# Side-chain requirements of a nanobody against a bacterial cupin domain

The surface covered by the binder consisted of β-strands, adjoining loops and a short helical segment, with charged, polar and hydrophobic residues lying close together. It belonged to a Cupin 2 conserved barrel domain-containing protein from unclassified Betaproteobacteria.

Target sequence: MGSGLQIIRREQSARSRQHRGIFSQVIYERDGLEILHTEMESGSVFDSQEFGDFSAAHYVIEGTPVFRQLHERADLMPGDSIVFLDQNAYTISNGAPDRSVFLSVLFKPCAAQLESNQLATKETLA

The binder was a nanobody (VHH) with this starting sequence: DVQLQESGGGLVQAGGSLRLSCAASGSIDSFDFTGWWRQAPGKEREFVARIVDRDDTVLADSVKGRFTISIDSAENTLALQMNRLKPEDTAVYYCFAVDARLYWGQGTQVTVSS

Predicted structure:
């Protein structure tokens, strides 16, 4: 009888995306939850609005990506995390010479939680 | 909203030069960074150059030593000086700017004949 574990090797591209110097490998996708390993080349930019409405958490593995929502700017380093609980647009940019690598969890909160998250975001960023 | 407009493209002989400009409707100095990508026919969009704070530049290896990126704050423009042009530099060149959003221009065609 086999184990219930699944191994997703970095070299094996079960599902991957490539878009303007951004390479993402889907690690897990089920029921509105997506876990991605993403590499961003120097000069590439991720604009969340191009990919739909979602909440997200990102954990930086390598590089110094910049995360931006409205007037808020966060310069992250390896080991740092950032969370966007609402579905408002944000960008991730790599202005450094070296690549940036991060893990992402994308998800959709329920309607009631989304409303609460969006109100909190407006109060924080205003 | 931010609008970006490229100019300066055209047809040029190999070995020649062109200077592209990108005008921004808002202050070009207010972005996290600005730069250029290009797209040759049948190929994916390729990074060319970016600039931060007027003096922190990165250029793609394929254009290093030939292209220079700069900001003219007085004219509120981003520029790409392209020297020693090669046929493989033929592409549509897009300026871009980044803050909380990614903004693109509509592109300007550069064609380098041999």
């Amino acid at each position: 009888m086999g184990s219930g574990l699944q191994i997703i090797r970095r070299e094996q591209s079960a599902r991957s995306r490539q878009h303007r110097g951004i390479f993402s490998q889907v690690i897990y996708e089920r029921d509105g939850l997506e876990i991605l390993h993403t590499e961003m080349e120097s000069g590439s930019v991720f604009d969340s609005q191009e990919f739909g409405d979602f909440s997200a958490a990102h954990y930086v593995i390598e590089g110094t990506p910049v995360f931006r929502q409205l007037h808020e700017r966060a310069d992250l380093m390896p080991g740092d995390s950032i969370v966007f609980l609402d579905q408002n647009a944000y960008t991730i940019s790599n202005g450094a010479p070296d690549r940036s690598v991060f893990l992402s969890v994308l998800f959709k909160p329920c309607a009631a939680q989304l409303e609460s998250n969006q109100l909190a975001t407006k109060e924080t960023l205003a | 909203d931010v609008q970006l407009q490229e100019s300066g493209g055209g047809l040029v002989q190999a070995g020649g030069s062109l200077r592209l400009s990108c005008a921004a409707s808002g202050s070009i100095d207010s972005f996290d960074f600005t730069g250029w990508w290009r797209q040759a026919p049948g190929k994916e969009r390729e990074f060319v150059a970016r600039i931060v704070d007027r003096d922190d530049t990165v250029l793609a290896d394929s254009v290093k030593g030939r292209f220079t990126i700069s900001i003219d704050s007085a004219e509120n423009t981003l520029a790409l000086q392209m020297n020693r042009l090669k046929p493989e530099d033929t592409a549509v060149y897009y300026c871009f700017a980044v803050d909380a959003r990614l903004y693109w221009g509509q592109g300007t065609q550069v064609t380098v004949s041999s």

Residues were numbered sequentially along each chain, rather than by an antibody scheme. All structures and binding effects described here were computed, and none was measured in the laboratory. Each variant was made from, and compared with, the best design so far, termed the reference. The first reference was the starting design, which could not be placed reliably on the target.

## 1. A100Q

Alanine 100 in the binder's CDR3 loop, which had no assignable contacts, was replaced by the longer, polar glutamine. The variant ranked worse and was set aside. Its position on the target was also uncertain, so the contacts offered no explanation.

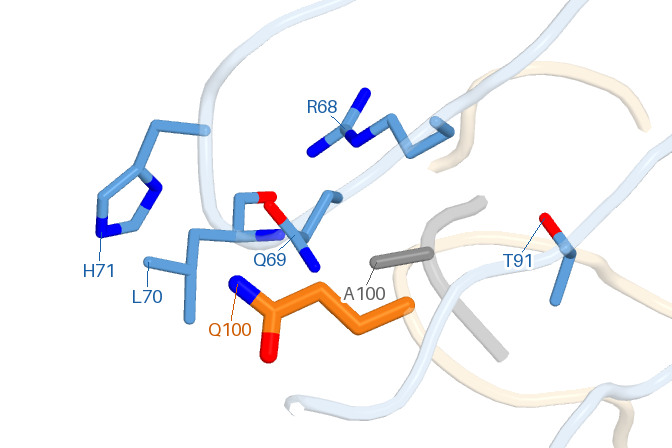
The A100Q change (old side chain gray, new one orange), with target residues R68, Q69, L70, H71 and T91 in blue. Dashes in these pictures mark polar contacts in a single prediction; the text goes by what most predictions agree on, which may be fewer bonds.

## 2. V58A

In CDR2, V58 was shortened to alanine, again with no known contacts beforehand. The predicted effect was positive, and the variant became the reference. The binder could now be placed, with A58 just grazing target S42. A smaller side chain may have let this target loop approach more easily.

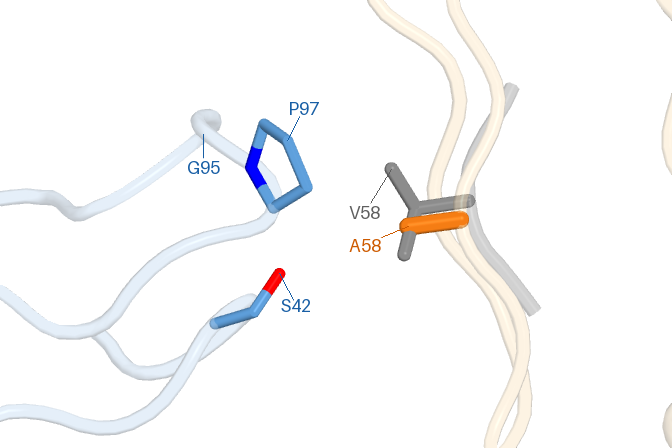
The V58A change beside target S42, G95 and P97.

## 3. D99Y

Tyrosine replaced D99 of CDR3, whose backbone was hydrogen-bonded to target T91. The calculation favored the change, and it was carried forward. Y99 kept the backbone bond, lay against target R68 and formed hydrogen bonds to target R68 and H71. These additions plausibly outweighed the loss of contact between binder A100 and target Q69.

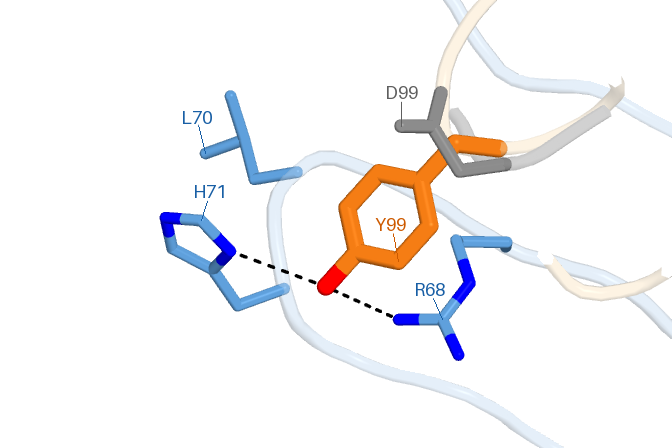
The D99Y change with target R68, L70 and H71.

## 4. A100V

Binder A100, which rested against target L70, was enlarged to valine. This was computed to be unfavorable, so alanine stayed. V100 still touched L70, and binder V52 gained contact with target G95, but binder Y99 lost its hydrogen bond to target R68 and its backbone bond to target T91. The branched side chain probably displaced its neighbor in the loop.

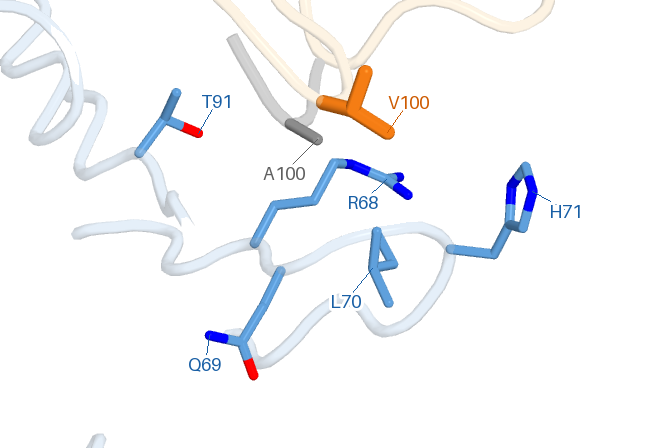
The A100V change near target R68, Q69, L70, H71 and T91.

## 5. V98D

Aspartate was introduced at V98, a CDR3 residue in contact with target V45. The variant ranked far worse and was discarded. No reliable complex was modelled. A likely cause was the cost of stripping water from a carboxylate and setting it against a hydrophobic strand residue.

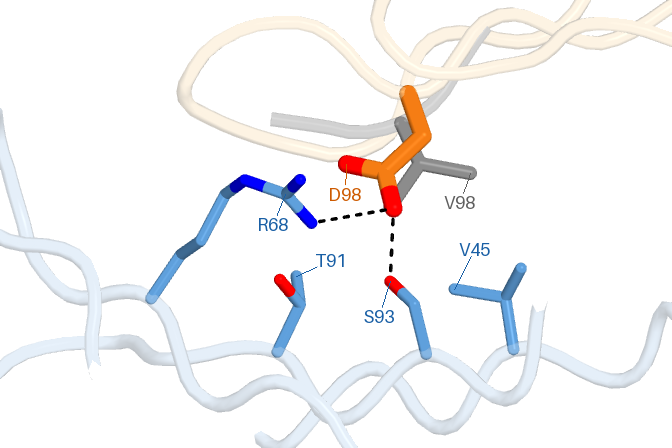
The V98D change with target V45, R68, T91 and S93.

## 6. R50K

R50 in CDR2, which touched target G95 and hydrogen-bonded to its backbone, was exchanged for lysine. The predicted effect was strongly negative, and the reference stood. The binder's placement became uncertain, so positive charge alone did not preserve the arrangement. Lysine may have brought a charge to the target loop without the geometry to satisfy it, which would not mean that arginine itself was indispensable.

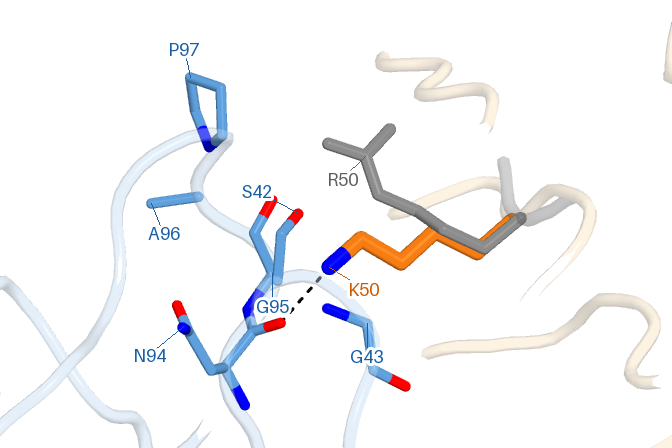
The R50K change among target S42, G43, N94, G95, A96 and P97.

## 7. Y99T

Threonine took the place of binder Y99, which engaged target R68 and H71 and made the backbone bond to target T91. By the score, this variant was far inferior, and it was dropped. It had no well-defined position on the target. Losing the ring seemed an incomplete explanation, since aspartate had earlier supported a defined complex. Threonine's branching close to the backbone may also have disturbed the loop.

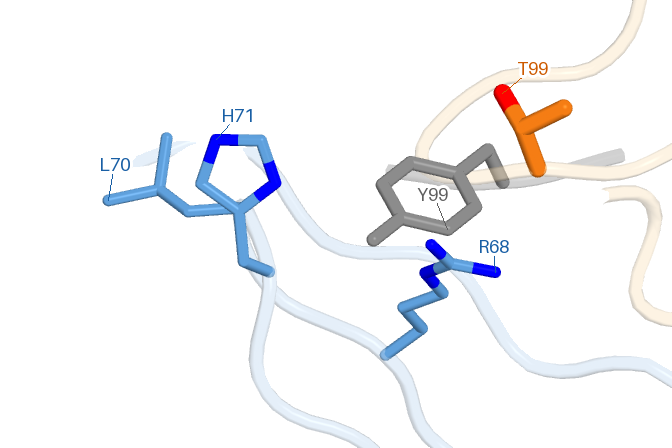
The Y99T change beside target R68, L70 and H71.

## 8. R101Y

R101 of CDR3 was changed to tyrosine. The arginine had formed a salt bridge with target D47 and had lain against target Q49, to which it was hydrogen-bonded. The calculation strongly disfavored the change, and arginine was retained. The complex could no longer be modelled with confidence, perhaps because the charge pair was lost and the rigid, hydroxyl-bearing ring fitted poorly in its place.

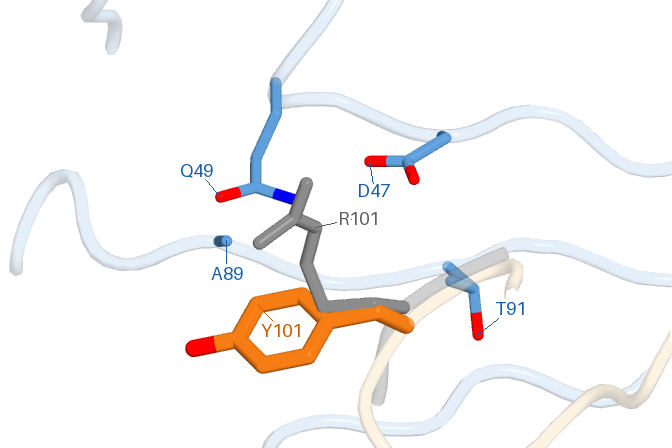
The R101Y change with target D47, Q49, A89 and T91.

## 9. T34V

In CDR1, T34 made no persistent contact with the target and was replaced by valine, which is similar in shape but nonpolar. The variant ranked better and became the reference. V34 likewise had no stable target partner, yet binder D53 gained a salt bridge with target R73, and binder V98 gained contact with target T91. The benefit was presumably indirect, arising from how the binding loops were supported.

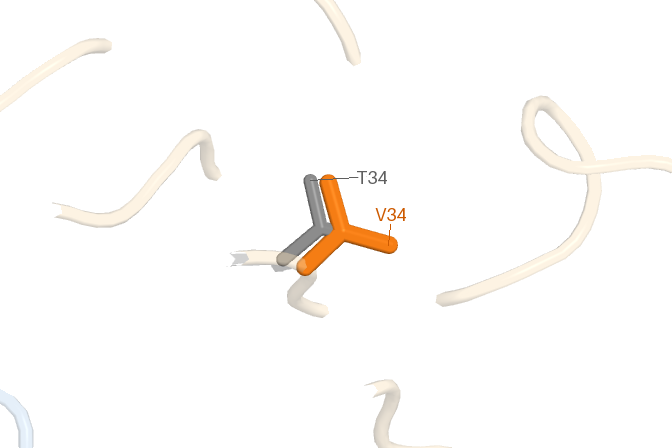
The T34V change, with no target residue close enough to be drawn.

## 10. F33M/R50S/Y99D

This variant altered all three CDRs. Binder F33 had touched target S93, N94 and G95, while binder R50 had contacted G95 and bonded to its backbone. Binder Y99 had engaged target R68, H71 and T91. Together the changes were computed to be favorable, and all three entered the reference.

M33 lay against target G43, N94 and G95, S50 had no lasting contact, and the restored D99 kept only the backbone bond to T91. In the binder's framework, W37 gained contact with target G43 and a hydrogen bond to its backbone, and F47 met target S42. Slimmer side chains at positions 33 and 50 may have let the framework settle closer, although no single change could be credited.

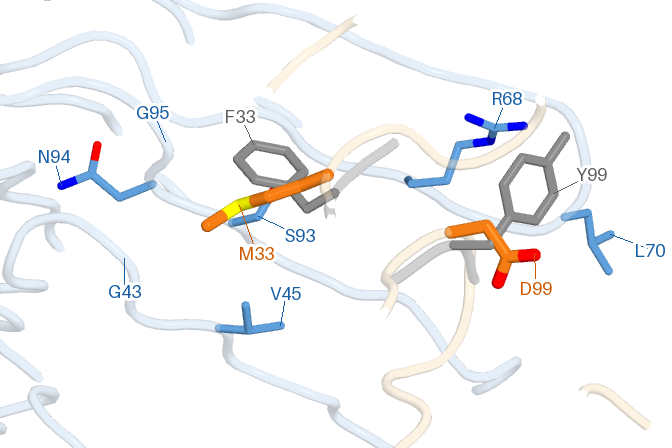
The F33M and Y99D changes with target G43, V45, R68, L70, S93, N94 and G95.

## 11. R54G

R54, a CDR2 residue without a consistent target partner, was reduced to glycine. The predicted effect was essentially neutral, and the reference was kept. Glycine made no stable contact either, suggesting that this side chain contributed little to the interface.

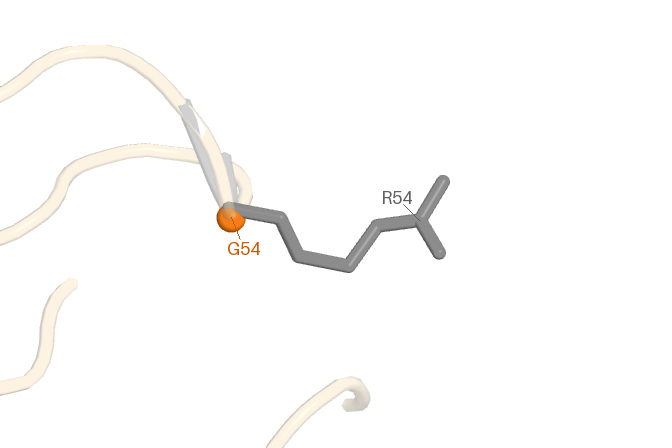
The R54G change, with no target residue near enough to show.

## 12. M33Y/F96W/R101K

Larger aromatic residues replaced binder M33 and F96, and lysine replaced R101. M33 had contacted target G43, N94 and G95, F96 in CDR3 had brushed target G43 and V45, and R101 had bonded to target D47 and Q49. The combination ranked far worse, and none of it was kept. No dependable placement emerged. Crowding near G43 or poorer pairing with D47 could have been responsible, but the effects could not be separated.

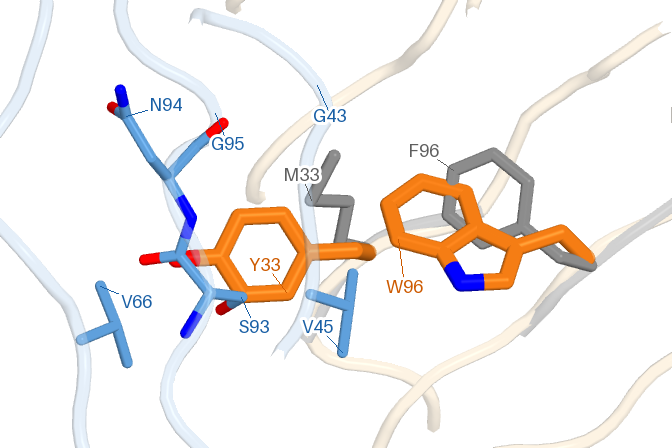
The M33Y and F96W changes, laid onto the earlier design's pose, with target G43, V45, V66, S93, N94 and G95.

## 13. L102I

L102 of CDR3, which lay against target V45 and D47 and made a backbone hydrogen bond to the latter, was changed to isoleucine. The variant was inferior by the score, so leucine remained. I102 preserved all of these interactions, and the contacts therefore did not explain the result.

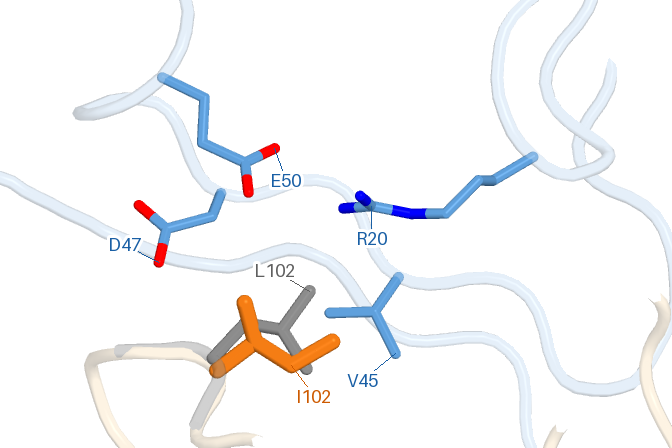
The L102I change near target R20, V45, D47 and E50.

## 14. F96P

Proline replaced binder F96, which made only light contact with target G43 and V45. The change was disfavored by the calculation and was not adopted. P96 had no regular target contact, binder M33 lost target N94 and G95, and binder W37 lost its hydrogen bond to the G43 backbone. The phenyl ring may have supported these binder residues, or proline may have distorted the local backbone.

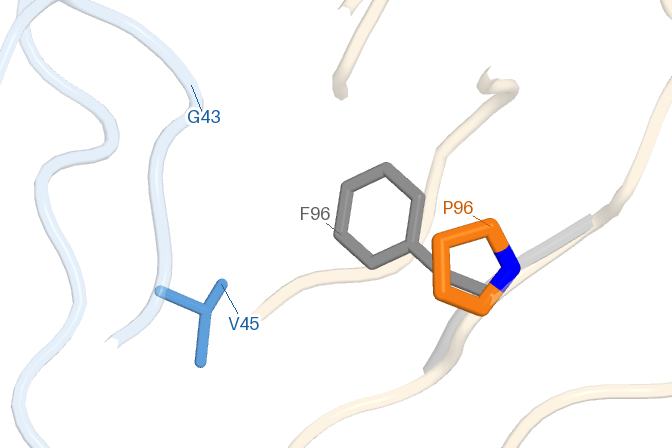
The F96P change with target G43 and V45.

## 15. R101F

Binder R101, still paired with target D47 and Q49, was changed to phenylalanine. The predicted effect was negative, and the reference was unchanged. The ring rested on target Q49 and A89, and binder A100 gained contact with target R68, but arginine's salt bridge and hydrogen bond were gone. Binder L102 also lost its backbone bond to D47, and binder W37 lost contact with target S44. Nonpolar contact apparently could not replace the polar network around D47.

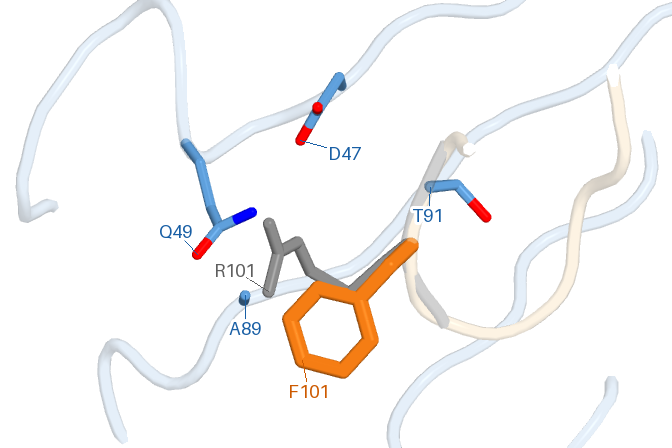
The R101F change beside target D47, Q49, A89 and T91.

## 16. D32W/F96H/L102F

One CDR1 change accompanied two in CDR3. Binder D32 had formed salt bridges with target R68 and R73, F96 had grazed target G43 and V45, and L102 had engaged target V45 and D47. The variant was computed to be highly unfavorable and was rejected. Its orientation on the target was unresolved. Lost charge pairing, added polarity at position 96 and extra bulk at position 102 were all plausible causes, and none was isolated.

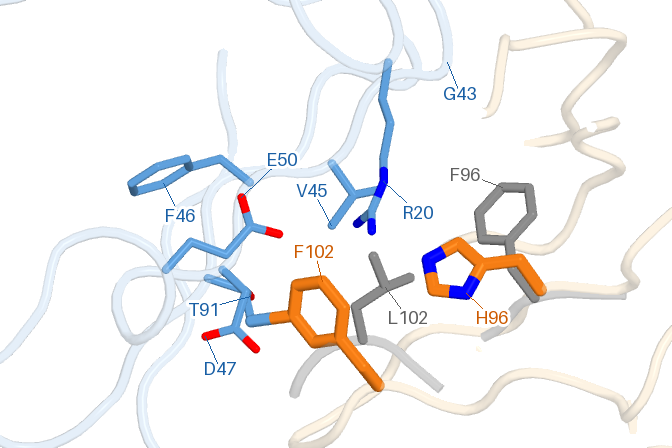
The L102F and F96H changes with target R20, G43, V45, F46, D47, E50 and T91.

## The best design and the preferences of the target

The best design overall was variant 10, which differed from the start by F33M/T34V/R50S/V58A. It ranked far better than the starting design, and its interface was predicted with confidence.

Final sequence: DVQLQESGGGLVQAGGSLRLSCAASGSIDSFDMVGWWRQAPGKEREFVASIVDRDDTALADSVKGRFTISIDSAENTLALQMNRLKPEDTAVYYCFAVDARLYWGQGTQVTVSS

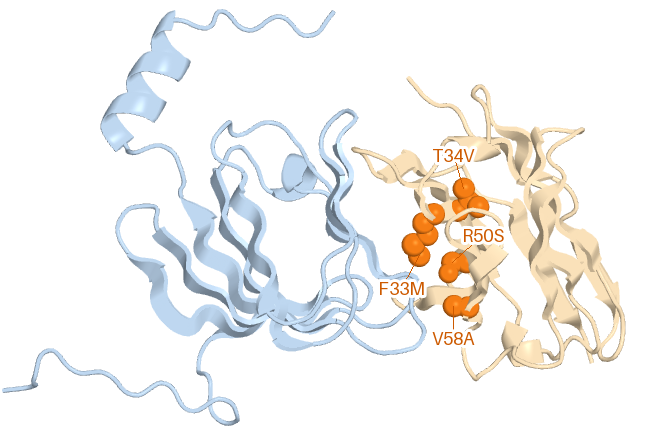
The whole final complex, with the target pale blue, the binder pale orange and the side chains that differ from the start as orange spheres.

Much of the modelled interface ran through CDR3. The predictions favored a hydrophobic valine at binder position 98 against target V45 and T91, and a small alanine at 100 beside target Q69 and L70. They preferred arginine at 101 for target D47 and Q49, and leucine at 102 over target V45 and D47. Position 99 supplied a backbone bond to target T91 with either aspartate or tyrosine.

Outside CDR3, the binder's acidic D32 paired with target R68 and R73, and its D53 with R73, although neither was varied alone. Binder M33 and V52 covered the region of target G95, while framework residues W37, R45, F47 and W104 together covered target R20 and S42 to S44. The calculation favored alanine at binder position 58, valine at the supporting position 34, and M33 with S50 and D99 as a set. F96 appeared worth keeping despite its slight direct contact.

The predictions argued against a negative charge at binder position 98, larger residues at 100 and aromatic residues at 101. They also disfavored threonine at 99, isoleucine at 102, proline at 96 and lysine at 50.